Biochemist: The target is a bacterial DUF4926 domain-containing protein: MLQVGTLIRVIYPEYAVGIYGELQAEEKSGRWIVKLLKNPLEDEDDNEPLLLSLEESDFEVASTAEE

The starting binder is an antibody Fv, numbered sequentially along each chain: VH: QVQLVQSGAEVKKPGASVKVSCKAFGYTFTSSFMHWVRQAPGQGLEWVGWIYPGNGTTNYAQKFQGRVTMTRDTSISTAYMELSRLRSDDTAVYYCARELVSTIFIDIWGQGTMVTVSS VL: DIQMTQSPSSVSASVGDRVTIACRASESILFLLNWYQQRPGKAPQLLIYAANKLQSGVPSRFSGSGSGTDFTLTINSLQPEDFATYYCQQSLSAPVTFGGGTKLEIK

In silico complex, binder last:
């Protein structure tokens, strides 16, 4: 079940494949705003989160440490 | 049962190339990342890269960029790693290893392929 | 790149001992830390994932703890079959990096 806070893993677009993200908001189109845990477009890792608008087919739900 | 079966040992001379195969059984090949990890004799684990068989996207460790090519054939559920311009310090066991997209860990390893580079 | 520093590089212990192995990441990796056991001549096997979750079939004498940058693997009541090298691995981002390993030997 997808909800705000769900950990996901990007499978599209290609430049972000394999990066973990967190669902932030559901858009009316059925797309999701995803906050990436690492910004693939920056040399420096600090404080520049990337937000993407992704379709459900662009990511998979990932297992968490929480039970 | 889930299993990764790798091609057999290789002996190569410096400057040559090697291509190792890894055939997947028992799971949906395109729903995973396939990692390649090597281990020189008596040494630790060193990540070479991964391929996402779903669309062929690759990610290589900087050390191997320009010398490694990872590919896959989804019709036979097989991943490949080719390493070119071999040198003696490429001598290692090369493992393929699966990480499901839906998990956060590598859970299944192939048996390893010994690649020996000597003059 | 995220460097993983593992200590000690080797340890000698007796059957029944409690052994702890440390792993430190060069930056926060949250809980995205896995531990692998590698017996001589064999491929590595997953032991613990997400810092503290035991993989199916792993004995309860193994436990993991930590978050952020500092992590610990603990083996309570060491058994003869626990002779192996142990590796930590961060799964937050590429390039994937492993600790240097800890070789566990029985006295």
């Amino acid at each position: 079940m997808l909800q705000v806070g769900t950990l996901i893993r990007v499978i599209y677009p290609e430049y972000a494949v394999g990066i973990y993200g967190e669902l932030q908001a559901e858009e009316k189109s059925g797309r999701w705003i995803v906050k990436l845990l690492k910004n693939p477009l920056e040399d420096e890792d600090d404080n520049e989160p990337l937000l993407l608008s992704l379709e459900e087919s662009d990511f998979e739900v990932a297992s968490t440490a929480e039970e | 049962q889930v299993q990764l079966v790798q091609s057999g040992a290789e002996v190569k001379k410096p400057g040559a190339s090697v291509k190792v195969s890894c055939k997947a059984f028992g799971y949906t090949f395109t729903s995973s990342f396939m990692h390649w990890v090597r281990q020189a004799p008596g040494q630790g684990l060193e990540w070479v890269g991964w391929i996402y068989p779903g669309n062929g996207t690759t990610n290589y460790a900087q050390k191997f960029q320009g010398r490694v090519t990872m590919t896959r054939d989804t019709s036979i559920s097989t991943a490949y790693m080719e390493l070119s311009r071999l040198r003696s310090d490429d001598t290692a066991v090369y493992y393929c290893a699966r990480e499901l997209v839906s998990t956060i860990f590598i859970d299944i390893w192939g048996q390893g392929t010994m690649v020996t580079v000597s003059s | 790149d995220i460097q993983m520093t593992q200590s000690p590089s080797s340890v000698s212990a007796s059957v029944g001992d409690r052994v702890t192995i440390a792993c430190r990441a060069s930056e926060s990796i949250l809980f995205l830390l896995n531990w692998y056991q590698q017996r001589p001549g064999k491929a590595p096997q997953l032991l613990i994932y997400a810092a503290n979750k035991l993989q199916s079939g792993v004995p309860s004498r193994f436990s993991g703890s930590g978050s952020g940058t500092d992590f610990t693997l603990t083996i309570n009541s060491l058994q003869p079959e626990d002779f192996a090298t142990y590796y930590c691995q961060q799964s937050l981002s590429a390039p994937v990096t492993f600790g240097g390993g800890t070789k566990l030997e029985i006295k």

How does it sit?

Structural biologist: VH Phe33, Trp50, Tyr52 and Thr57 gather around target Val17. In CDR-H3, VH Glu99 pairs with target Arg9, and VH Ile104 rests on target Tyr20. VL meets target Leu37 and Lys38. Every structure and effect here is computed, not measured.

Biochemist: Is the VH Asn55Arg mutant predicted to bind more strongly than the start?

Structural biologist: Yes, more strongly, so it becomes the baseline. The CDR-H2 asparagine only grazes target Ile11 and Val17. Arginine hydrogen-bonds to the Ile11 backbone and lies against target Tyr12, so its longer reach probably helps.

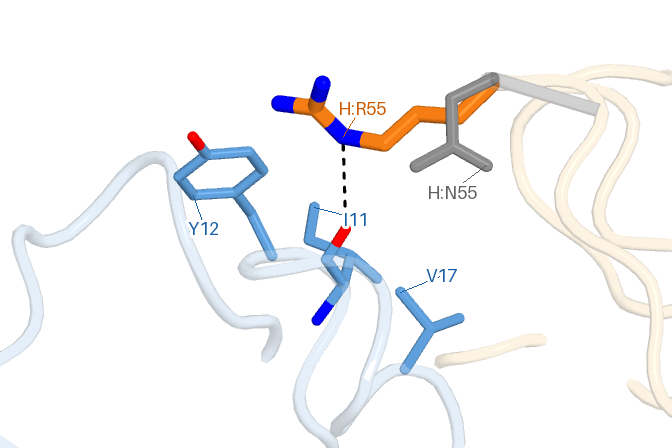
VH Asn55Arg near target Ile11, Tyr12 and Val17, with the old side chain gray, the new orange and the target blue. The close-ups each come from a single predicted structure, whose polar contacts are dashed; a bond that most other predictions lack is treated as absent in the text.

Biochemist: Up, down or flat: predicted binding after VL Ser91Tyr?

Structural biologist: Down sharply. This CDR-L3 serine brushes target Tyr20, and the mutant has no reliable placement. A large ring may be hard to accommodate here.

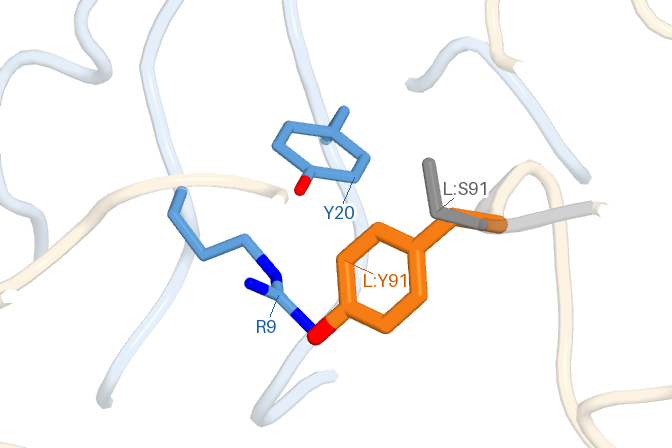
VL Ser91Tyr, overlaid on the baseline pose, with target Arg9 and Tyr20.

Biochemist: How would VH Tyr52Asp change the interaction?

Structural biologist: It is expected to weaken it greatly. The CDR-H2 tyrosine covers target Ile11 and Val17, and no convincing complex emerges with aspartate. A short, charged group presumably suits that hydrophobic patch poorly.

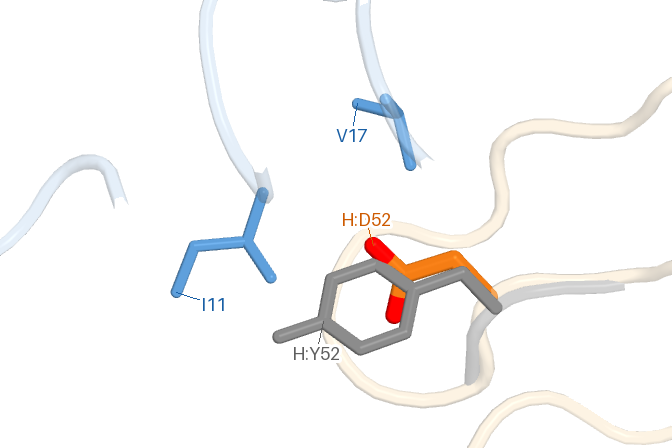
VH Tyr52Asp, overlaid on the baseline pose, with target Ile11 and Val17.

Biochemist: Tell me what VL Gln55His does to predicted affinity.

Structural biologist: Raises it, and the change joins the baseline. The CDR-L2 glutamine has no lasting contact, whereas histidine rests against target Glu66 and hydrogen-bonds to it. VL Tyr49 also gains contact with Glu66, and VL Phe31 with target Thr64, suggesting a better hold on the target's tail.

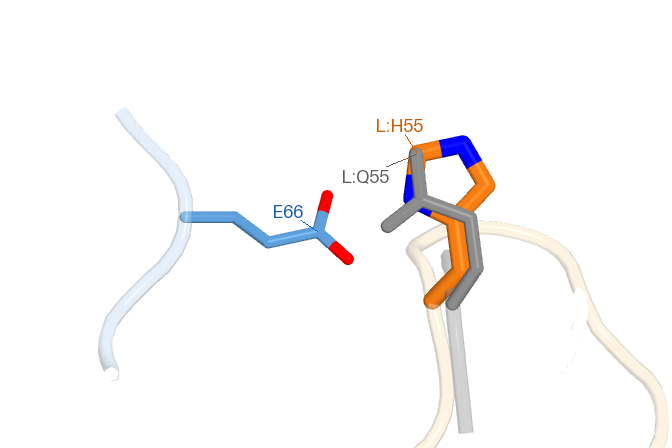
VL Gln55His with target Glu66.

Biochemist: True or false: VH Glu99Ile weakens predicted binding.

Structural biologist: True, by a lot. Glutamate makes a salt bridge with target Arg9 and a hydrogen bond to target Tyr20. Isoleucine can supply neither, which may be why the mutant cannot be placed with confidence.

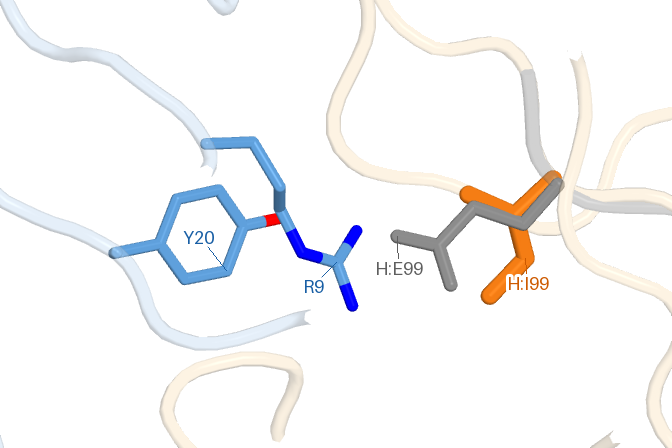
VH Glu99Ile, overlaid on the baseline pose, with target Arg9 and Tyr20.

Biochemist: Is VL Ser91Val expected to bind more strongly than the baseline?

Structural biologist: No, more weakly. Valine skims target Tyr20 just as serine does, while VH Ile104 loses contact with target Thr64. As with tyrosine, extra bulk may disturb its neighbours.

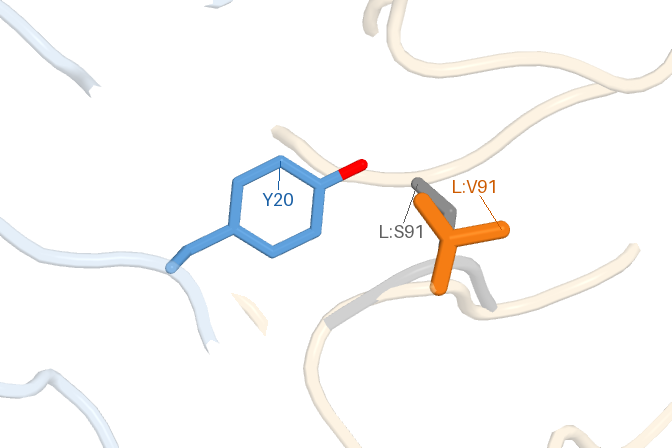
VL Ser91Val with target Tyr20.

Biochemist: Does modelled binding go up, down or stay flat after VH Ser102Val?

Structural biologist: Far down. This CDR-H3 serine bonds backbone to backbone with target Ser63, and the mutant's position is uncertain. Valine has the same backbone groups, so that contact alone doesn't explain the loss.

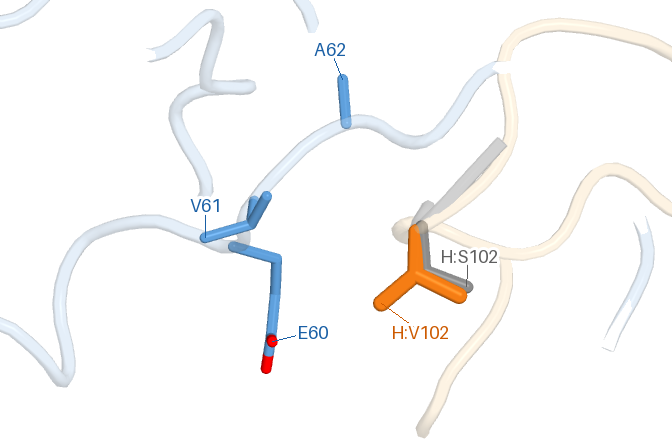
VH Ser102Val with target Glu60, Val61 and Ala62.

Biochemist: How would VH Phe33Tyr together with VH Ser102Tyr affect the interaction?

Structural biologist: They are predicted to weaken it severely. In the baseline, VH Phe33 in CDR-H1 lies against target Arg9 and Gly18, and the serine bonds to target Ser63. The mutant gives no trustworthy arrangement, and neither change can be singled out.

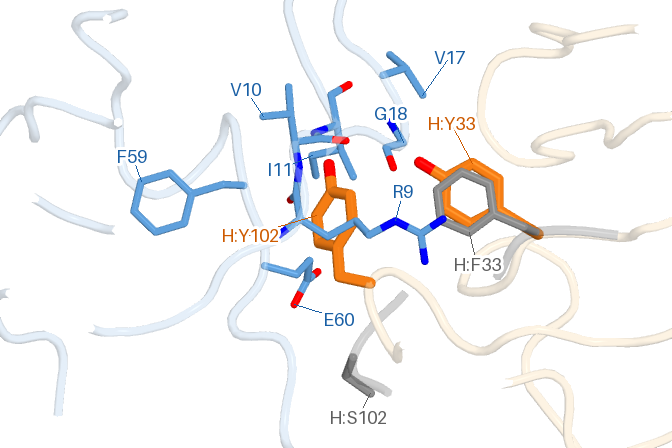
VH Phe33Tyr and Ser102Tyr, overlaid on the baseline pose, with target residues including Arg9, Val17, Gly18 and Glu60.

Biochemist: What does VL Leu54Arg do to computed affinity?

Structural biologist: Leaves it about the same, so the baseline keeps leucine. Either CDR-L2 residue hardly reaches target Glu66, and the added positive charge finds no salt bridge with the target.

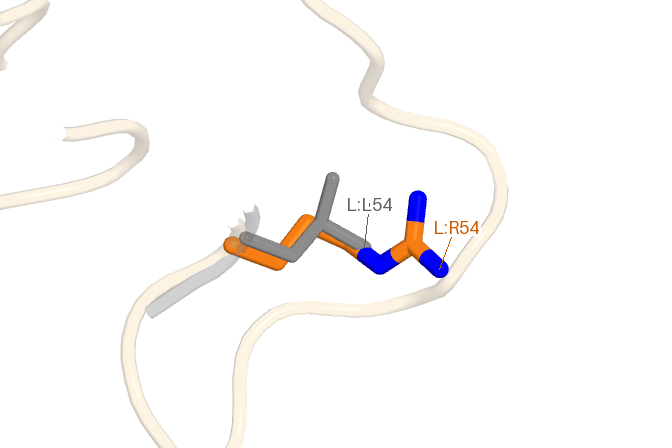
VL Leu54Arg, with no target residue close enough to draw.

Biochemist: True or false: VH Phe33Trp makes a weaker predicted binder.

Structural biologist: True, much weaker. Tryptophan keeps target Arg9 and Gly18 and adds Val17, and VL gains contacts with target Thr64 and Ala65. But VH Tyr52 and Thr57 both lose target Val17, and the threonine also loses target Glu14. The bigger ring seems to displace CDR-H2.

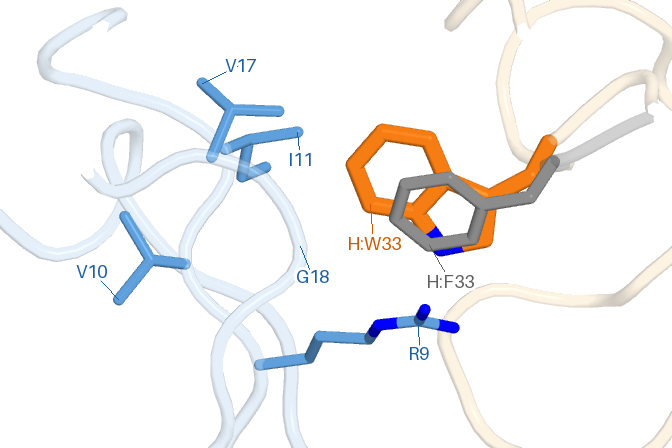
VH Phe33Trp with target Arg9, Val10, Ile11, Val17 and Gly18.

Biochemist: Is VL Tyr49His a stronger predicted binder than the baseline?

Structural biologist: No, weaker. Both rings at this framework position touch target Thr64 and Glu66, but histidine trades a hydrogen bond to the Thr64 backbone for one to Glu66. VL Ala50 also replaces VL Lys53 against Thr64. The exchange apparently doesn't pay.

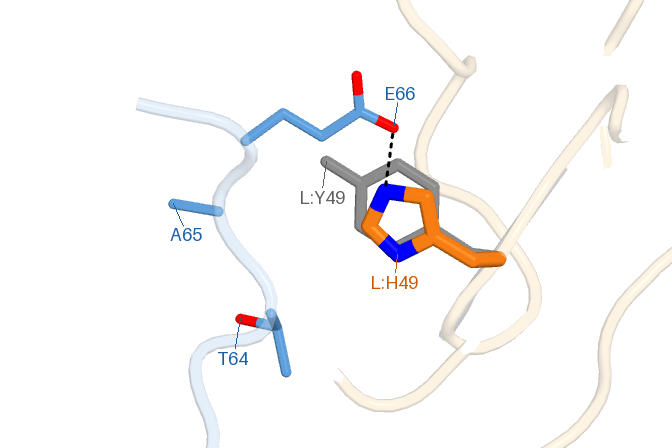
VL Tyr49His with target Thr64, Ala65 and Glu66.

Biochemist: Up, down or flat: expected binding after VH Arg55Gly plus VH Ser102Asp?

Structural biologist: Down steeply. In this baseline, the arginine touches target Tyr12 and forms a salt bridge with target Glu14; glycine loses both. Aspartate keeps the backbone bond to target Ser63, though its charge may be unwelcome on this acidic target. Either change could be responsible.

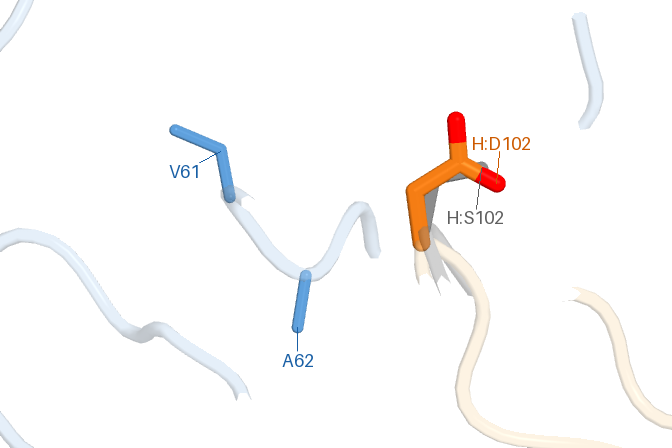
VH Ser102Asp with target Val61 and Ala62.

Biochemist: How would VH Tyr52Ile alter the modelled interaction?

Structural biologist: It would weaken it greatly. Isoleucine retains target Val17 but loses Ile11. VH Thr57 also leaves Val17, and VH Val101 leaves target Arg9. Taken with the aspartate mutant, this suggests the patch needs the ring's reach as well as a nonpolar surface.

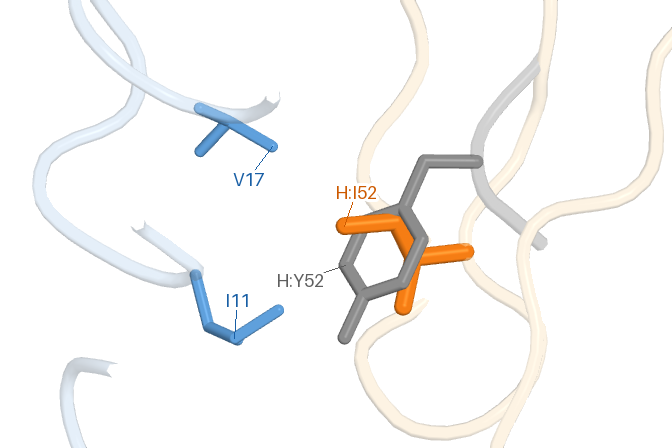
VH Tyr52Ile with target Ile11 and Val17.

Biochemist: Tell me what VH Ile104Phe does to expected affinity.

Structural biologist: Lowers it sharply. Isoleucine sits against target Tyr20 and Thr64. Phenylalanine adds target Leu7 and Ser63, but VL Phe31 loses Thr64. Crowding is possible, though the contacts don't account for so large a drop.

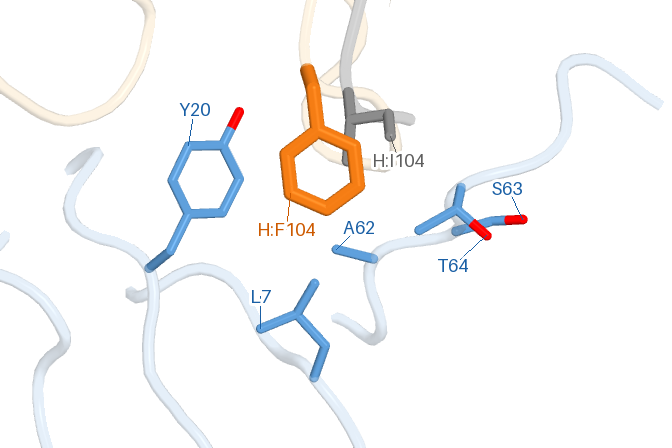
VH Ile104Phe with target Leu7, Tyr20, Ala62, Ser63 and Thr64.

Biochemist: True or false: VH Thr57Val with VL Leu32Phe weakens predicted binding.

Structural biologist: False, it becomes stronger, and both enter the baseline. In CDR-H2, valine gives up threonine's hydrogen bond to target Glu14 but still nestles against Glu14 and Val17. In CDR-L1, leucine meets only target Tyr20, while phenylalanine also reaches target Leu7 and Leu37. Broader hydrophobic packing may help, but neither change is tested alone.

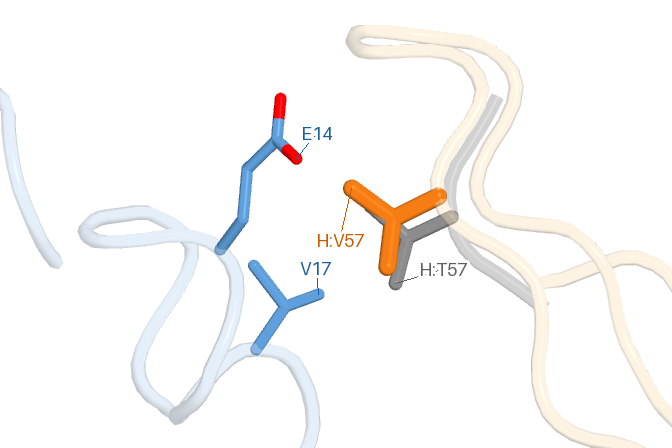
VH Thr57Val with target Glu14 and Val17.

Biochemist: Is the mutant with VH Ser102Val and VL Ser91Tyr predicted to bind more strongly than that baseline?

Structural biologist: No, far more weakly. Valine preserves the backbone bond to target Ser63, and tyrosine presses on target Tyr20, which serine only grazes. However, VH Ile104 shifts from target Thr64 to Ala62, and VH Tyr52 loses target Val17. Each change also fares badly alone, so bulk at these sites may unsettle the surrounding fit.

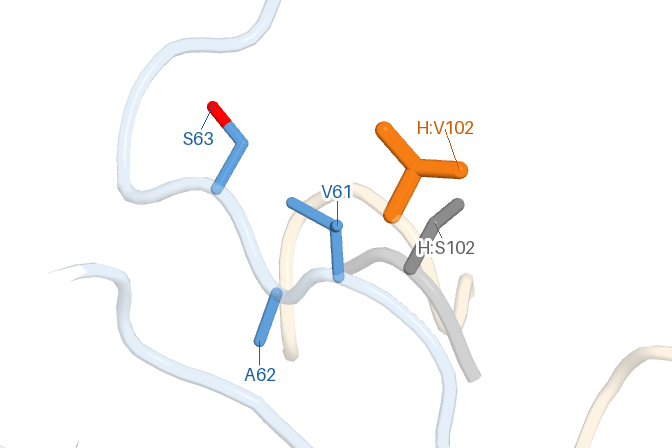
VH Ser102Val with target Val61, Ala62 and Ser63.

Biochemist: Which design comes out best overall?

Structural biologist: The one carrying VH Asn55Arg and Thr57Val with VL Leu32Phe and Gln55His. It is predicted to bind far better than the start, with a confidently modelled interface: VH: QVQLVQSGAEVKKPGASVKVSCKAFGYTFTSSFMHWVRQAPGQGLEWVGWIYPGRGVTNYAQKFQGRVTMTRDTSISTAYMELSRLRSDDTAVYYCARELVSTIFIDIWGQGTMVTVSS VL: DIQMTQSPSSVSASVGDRVTIACRASESILFFLNWYQQRPGKAPQLLIYAANKLHSGVPSRFSGSGSGTDFTLTINSLQPEDFATYYCQQSLSAPVTFGGGTKLEIK

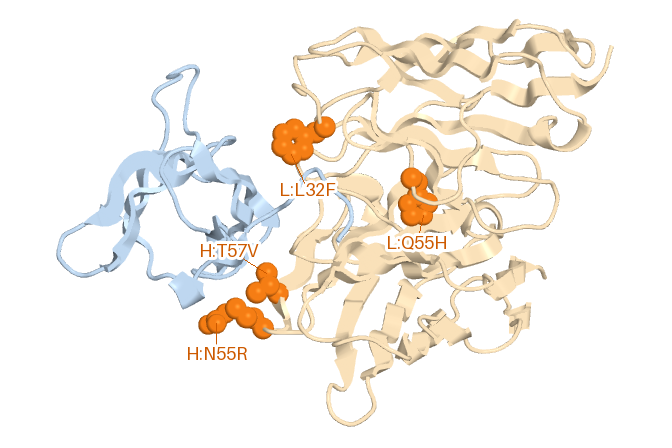
The final complex, with the target pale blue, the binder pale orange and side chains that differ from the start as orange spheres.

Biochemist: So what does this target want from a binder?

Structural biologist: The predictions favor aromatic cover around target Ile11 and Val17, from VH Phe33, Trp50 and Tyr52, and an acidic VH Glu99 to engage target Arg9 and Tyr20. They like a long arginine at VH 55 reaching target Tyr12. Along the target's tail, from Ser63 to Glu66, they favor the backbone bond from VH Ser102, packing from VH Ile104, and hydrogen-bonding rings at VL Tyr49 and His55. Nonpolar VH Val57 and VL Phe32 are favored as a pair.

They argue against replacing VH Tyr52 with something shorter, making VH Glu99 nonpolar, or enlarging VH Phe33, VH Ser102, VH Ile104 or VL Ser91. A bigger side chain can touch more of this target while its neighbours lose their contacts and predicted binding falls.